# Tuning a minibinder against a winged helix-turn-helix regulator

The target is a winged helix-turn-helix transcriptional regulator from Alphaproteobacteria: MKWQQLGDTHCPVGQAASLLGDRWTLLILRELFLGARRFDEFEAAIGLSPHLLSLRLKRLVAEGILRREGTTRPLYRLTEQGRALQPVILTMAAWGNRWRVGPEPAIRHRHTACGADFTPVLCCSECGEPVGLDVEAHVDGSLQAERAGQVEAFRERRRLTARAASDR

The starting design is an 84-residue minibinder: DESREELKEEFEEVLDELVEEAKFFRRRYGGDNPELQEKYDDAIEEFEEGVNNLFDENPDKSDDEIDKIFIKILDEAMDKIYGR

The site on the target is mostly helical. It takes in Trp3 through Asp8, Gln15 and Ser18, and a stretch from His51 to Glu63 that mixes leucines with positively charged side chains. Arg23, Trp24 and Ser49 lie in loops.

All structures and binding effects here are computed predictions, not measurements. Each variant is built on and compared with the baseline, the best design so far. The first baseline is the starting design, which cannot be placed reliably on the target.

## E13D

Introduced into this binder, E13D is predicted to be neutral for binding. It shortens an acidic side chain in the binder's first helix while keeping the charge. Neither version docks convincingly, so there are no contacts to compare, and Glu13 stays.

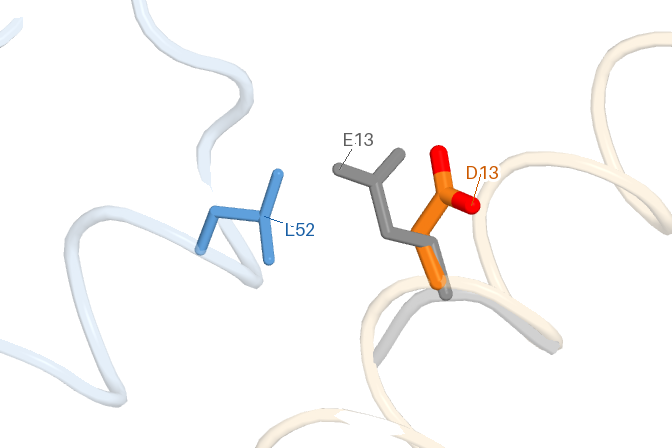
E13D near target Leu52, with the old side chain in gray, the new one in orange and target residues in blue. Dashes in these pictures mark polar contacts in a single prediction; some don't hold up in repeat predictions, and the text doesn't count them.

## E13D+F24V+Y82Q

This variant is predicted to be a weaker binder than the baseline. Alongside E13D, it replaces aromatic rings in the binder's first and third helices with smaller side chains. E13D was neutral alone, which casts suspicion on the other mutations, but without a dependable pose the cause remains open. None is kept.

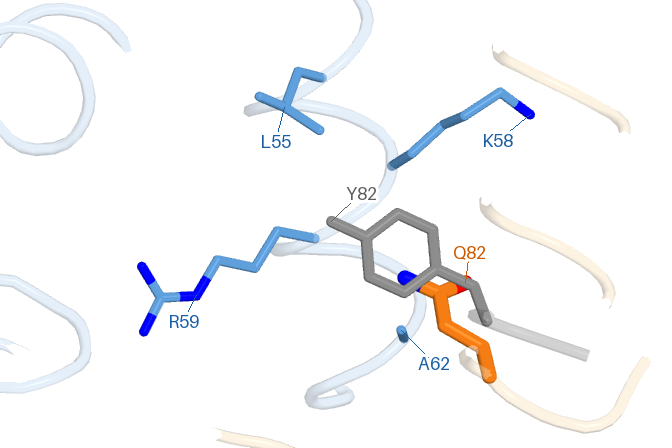
Y82Q with target Leu55, Lys58, Arg59 and Ala62.

## F70L

The modelled interaction between the target and the F70L variant suffers. Leucine keeps this position in the binder's third helix hydrophobic but gives up the flat aromatic face. The placement is still uncertain, so contacts cannot explain the loss. Phe70 is retained.

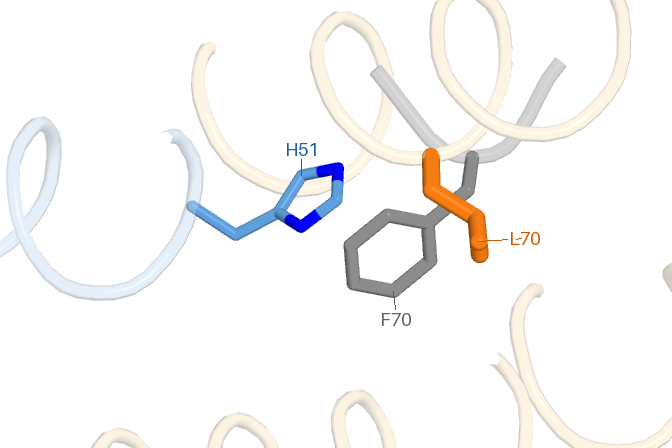
F70L beside target His51.

## I71T

Under I71T, the predicted affinity moves upward. The binder now settles into a credible pose, with Thr71, in its third helix, resting against target His51. Threonine is branched like isoleucine but smaller and more polar, which may suit a histidine neighbour. This variant becomes the baseline.

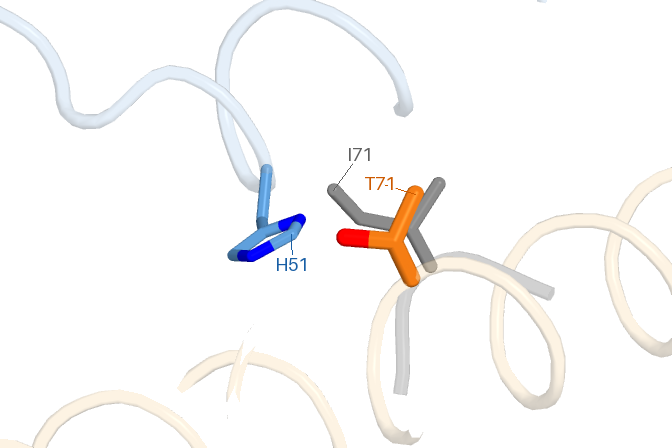
I71T beside target His51.

## F25M

With F25M, interaction with the target is expected to be essentially unaffected. In the binder's first helix, Phe25 lies against target Ala62 and Glu63, whereas methionine only grazes Glu63. Binder Arg27 gains contact with target Gln4, while binder Leu18 leaves target Leu55. These shifts may offset one another, and the baseline stands.

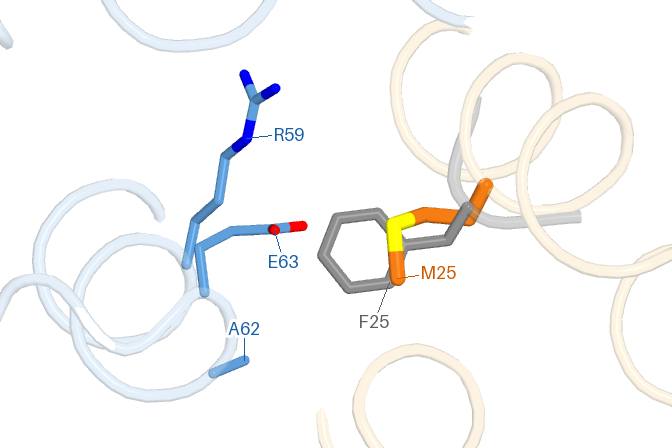
F25M with target Arg59, Ala62 and Glu63.

## F11V

F11V is computed to be a neutral change for binding. Phe11, early in the binder's first helix, only brushes target His51, and the shorter valine makes no lasting contact. The ring seems to contribute little in this pose, but removing it gains nothing, so it stays.

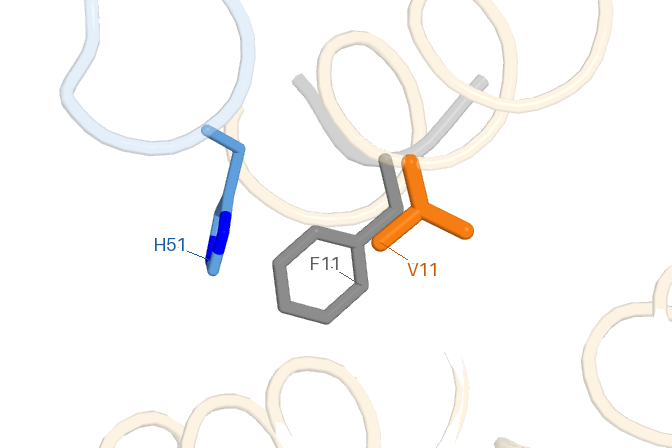
F11V near target His51.

## E21D

The E21D variant is predicted to bind more strongly than the baseline. Both glutamate and aspartate at this position in the binder's first helix sit against target Arg59 and form a salt bridge with it. Elsewhere, the bridge from binder Asp79 to target Lys58 is lost.

The contacts alone do not explain the gain. One possibility is that aspartate, with fewer rotatable bonds, gives up less freedom to hold the same arginine. E21D joins I71T in the baseline.

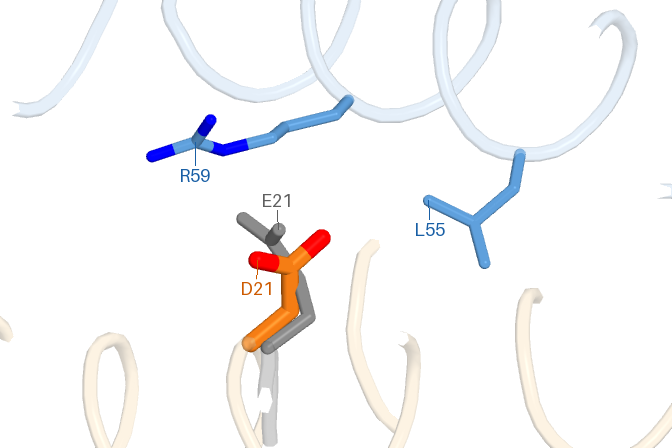
E21D with target Leu55 and Arg59.

## E20A

The predicted interaction between the target and the E20A variant is about the same. Glu20, in the binder's first helix, skims target Gln4, and alanine nestles against it more fully. Closer contact brings no clear benefit, so the mutation is set aside.

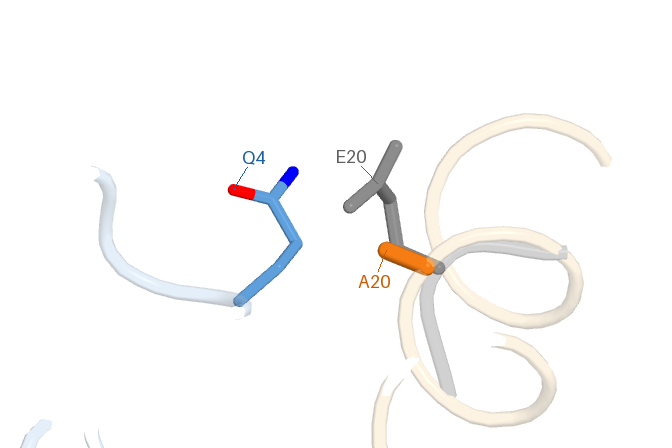
E20A beside target Gln4.

## F24I

Under F24I, the computed affinity hardly moves. Binder Phe24 covers target Gly7 and Ser18, while isoleucine makes only a glancing contact with target Gln4. The ring therefore appears dispensable, even though it lies in the interface. The baseline is unchanged.

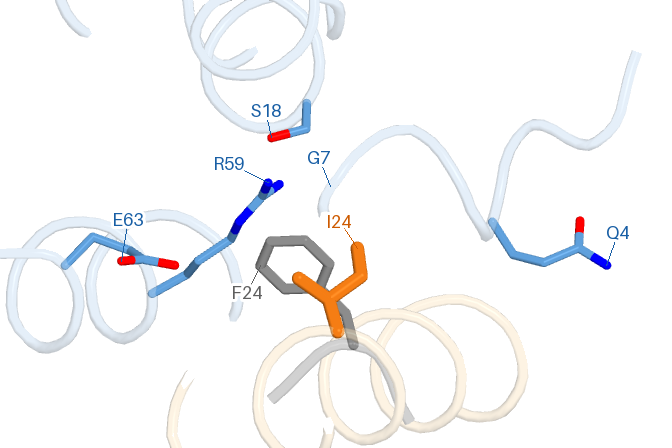
F24I with target Gln4, Gly7, Ser18, Arg59 and Glu63.

## R84I

With R84I, binding is expected to stay much as it is. Neither side chain at the binder's terminal loop position holds on to the target. Binder Glu20 and Phe24 gain contact with target Gln4, and binder Asp79 regains its bridge to target Lys58, but binder Met78 loses target Ser54. The rearrangement yields no net advantage, and Arg84 remains.

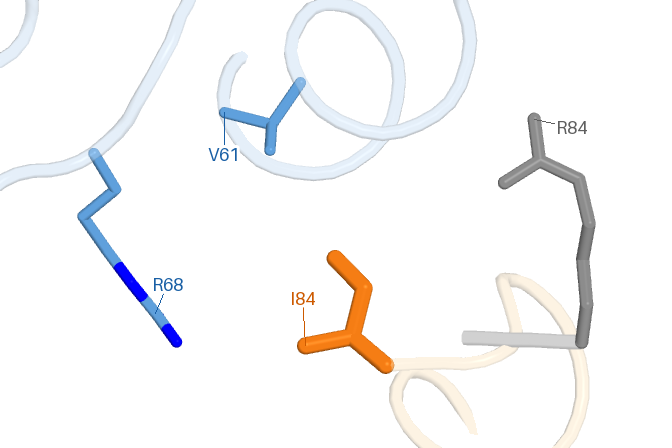
R84I near target Val61 and Arg68, with the old binder laid onto the new pose.

## E10D+F24I+F25Y

Together, these first-helix mutations are a predicted improvement for binding. Binder Asp10 preserves the hydrogen bond that glutamate made to target Ser49. Binder Ile24 gives up the ring's contacts with target Gly7 and Ser18 and lightly touches Gln5. Binder Tyr25 trades phenylalanine's packing against target Arg59, Ala62 and Glu63 for a hydrogen bond to Glu63.

Binder Phe11 and Val14 also close in on target His51, and the bridge from binder Asp79 to target Lys58 forms, although binder Arg28 loses its hydrogen bond to target Gln15. The tyrosine hydroxyl is a natural partner for a carboxylate, but no variant isolates its contribution. All three mutations enter the baseline.

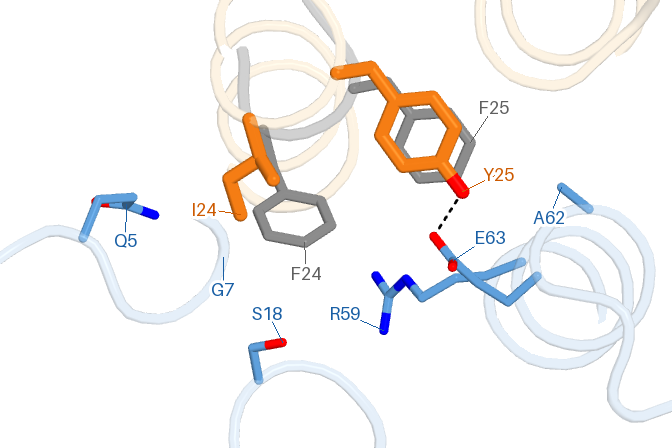
F25Y and F24I with target Gln5, Gly7, Ser18, Arg59, Ala62 and Glu63.

## Y25S

The Y25S variant is predicted to be a weaker binder of the target. Serine also carries a hydroxyl, but it loses the hydrogen bond to target Glu63 and finds no other stable contact. Binder Arg84 forms a salt bridge with Glu63, without making up the difference. Position 25 probably needs enough length to span the gap, so Tyr25 is kept.

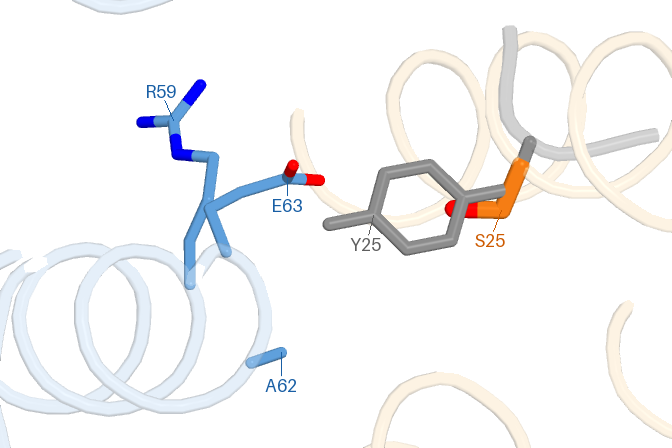
Y25S with target Arg59, Ala62 and Glu63.

## K23E+Y25M+Y82M

The modelled interaction with this variant suffers severely, and the binder no longer adopts a reliable pose. In the baseline, binder Lys23 has no persistent target contact, binder Tyr25 hydrogen-bonds to target Glu63, and binder Tyr82 spreads across target Leu55, Lys58, Arg59 and Ala62.

Methionine offers neither a hydroxyl nor a broad ring, so losing both tyrosines is a plausible cause. The mutations' separate effects cannot be resolved, and the variant is dropped.

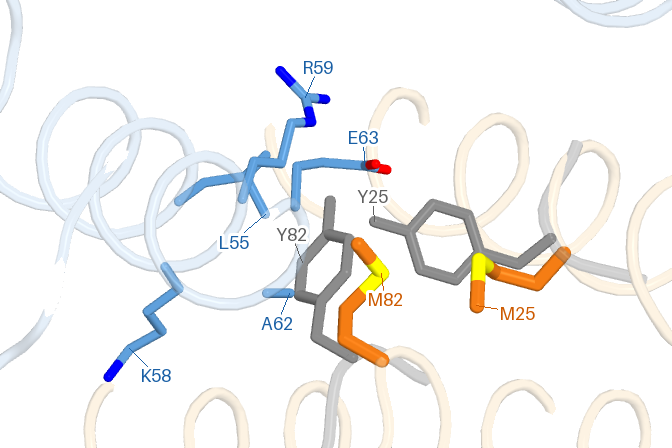
Y82M and Y25M with target Leu55, Lys58, Arg59, Ala62 and Glu63.

## E20A

Under E20A, now applied to the updated baseline, the predicted affinity again shows no real movement. Neither glutamate nor alanine at binder position 20 keeps contact with the target here. The position appears tolerant of this swap, and Glu20 stays.

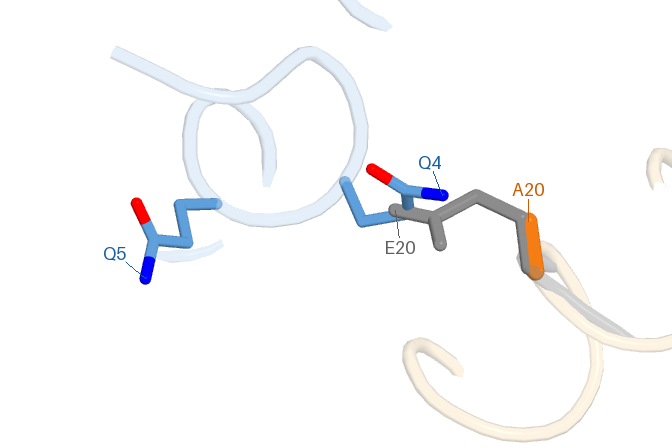
E20A near target Gln4 and Gln5.

## E17A+K23E+D79E

With this combination, interaction with the target is expected to be favoured. In the binder's first helix, Glu17 lies against target Leu55 and forms a salt bridge with Arg56, whereas Ala17 only brushes Leu52, Leu55 and Arg56. Binder Glu23 grazes target Gln4, where lysine had no steady partner. In the binder's third helix, Glu79 maintains the bridge to target Lys58.

Target Arg56 now pairs with binder Asp21. Binder Glu13 also gains a bridge to target Arg23, and binder Glu20 meets target Trp3. Trimming position 17 may let the helix seat differently, though the credit belongs to the set, which becomes the baseline. The presence of K23E here also suggests that it was not the main cause of the earlier collapse.

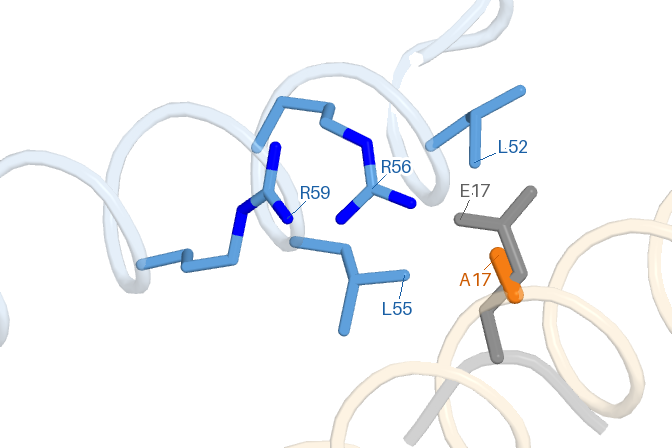
E17A with target Leu52, Leu55, Arg56 and Arg59.

## F70Y

Introduced into this binder, F70Y is a predicted setback for binding. Either ring at binder position 70 rests against target His51. With tyrosine, binder Asp10 gains packing and a hydrogen bond with His51, and binder Ala17 settles against target Leu55. However, binder Phe11 loses His51, and binder Arg28 loses its hydrogen bond to the backbone of target Gly7.

The added hydroxyl may disturb the cluster around the histidine. Since leucine also fared worse, this position seems to prefer a plain aromatic ring, and Phe70 stays.

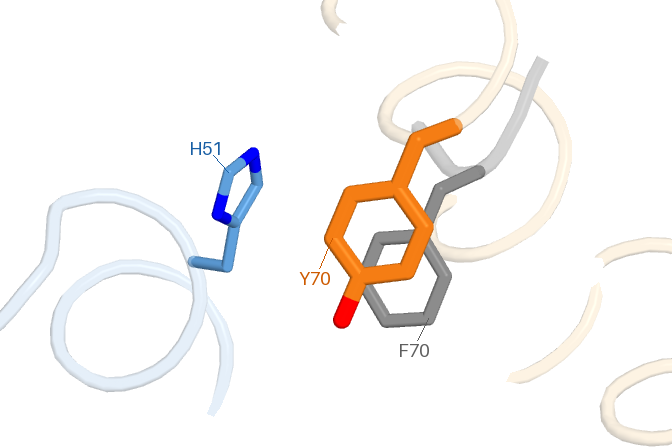
F70Y beside target His51.

## The final design

The best design carries E10D+E17A+E21D+K23E+F24I+F25Y+I71T+D79E. It has a well-defined modelled interface and is predicted to bind far better than the starting design.

Its sequence is: DESREELKEDFEEVLDALVEDAEIYRRRYGGDNPELQEKYDDAIEEFEEGVNNLFDENPDKSDDEIDKIFTKILDEAMEKIYGR

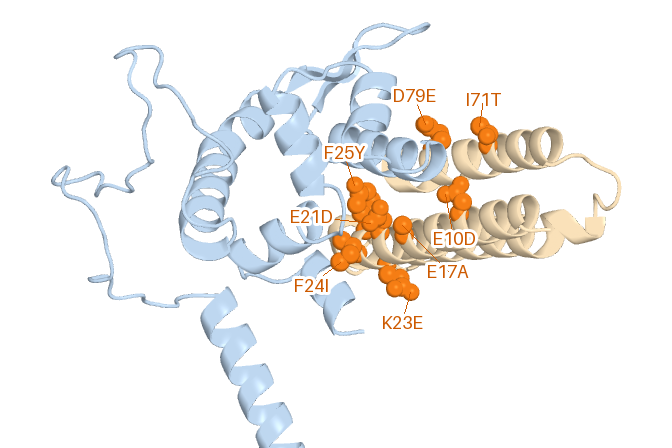
The final complex, with the target in pale blue, the binder in pale orange and side chains that differ from the start as orange spheres.

## What the predictions favour

The modelled interface runs along the binder's first and third helices. Nonpolar side chains form its centre: binder Phe11, Val14, Phe70 and Leu74 surround target His51, while binder Leu18, Met78 and Tyr82 cover target Leu55. Binder Asp67 adds a hydrogen bond to His51. Threonine is preferred to isoleucine at binder position 71, although it makes no steady contact in the final model.

The target's positive charges call for acidic partners. Binder Glu13 pairs with target Arg23, binder Asp21 with Arg56 and Arg59, and binder Glu79 with Lys58. At position 21, the shorter acid is favoured.

Polar contacts secure the edges. Binder Asp10 hydrogen-bonds to target Ser49, and binder Tyr25 and Tyr29 to target Glu63. Near the target's N-terminus, binder Ile24 supplies packing, binder Arg27 bridges to Asp8, and binder Arg28 hydrogen-bonds to Gln15, Ser18 and the Gly7 backbone.

The predictions argue against serine at binder position 25 and against leucine or tyrosine at 70. Replacing Tyr82 also looks risky, although it was only changed alongside other residues. The swaps at 11, 20 and 84 made little predicted difference, so new contacts alone are not grounds for keeping a mutation.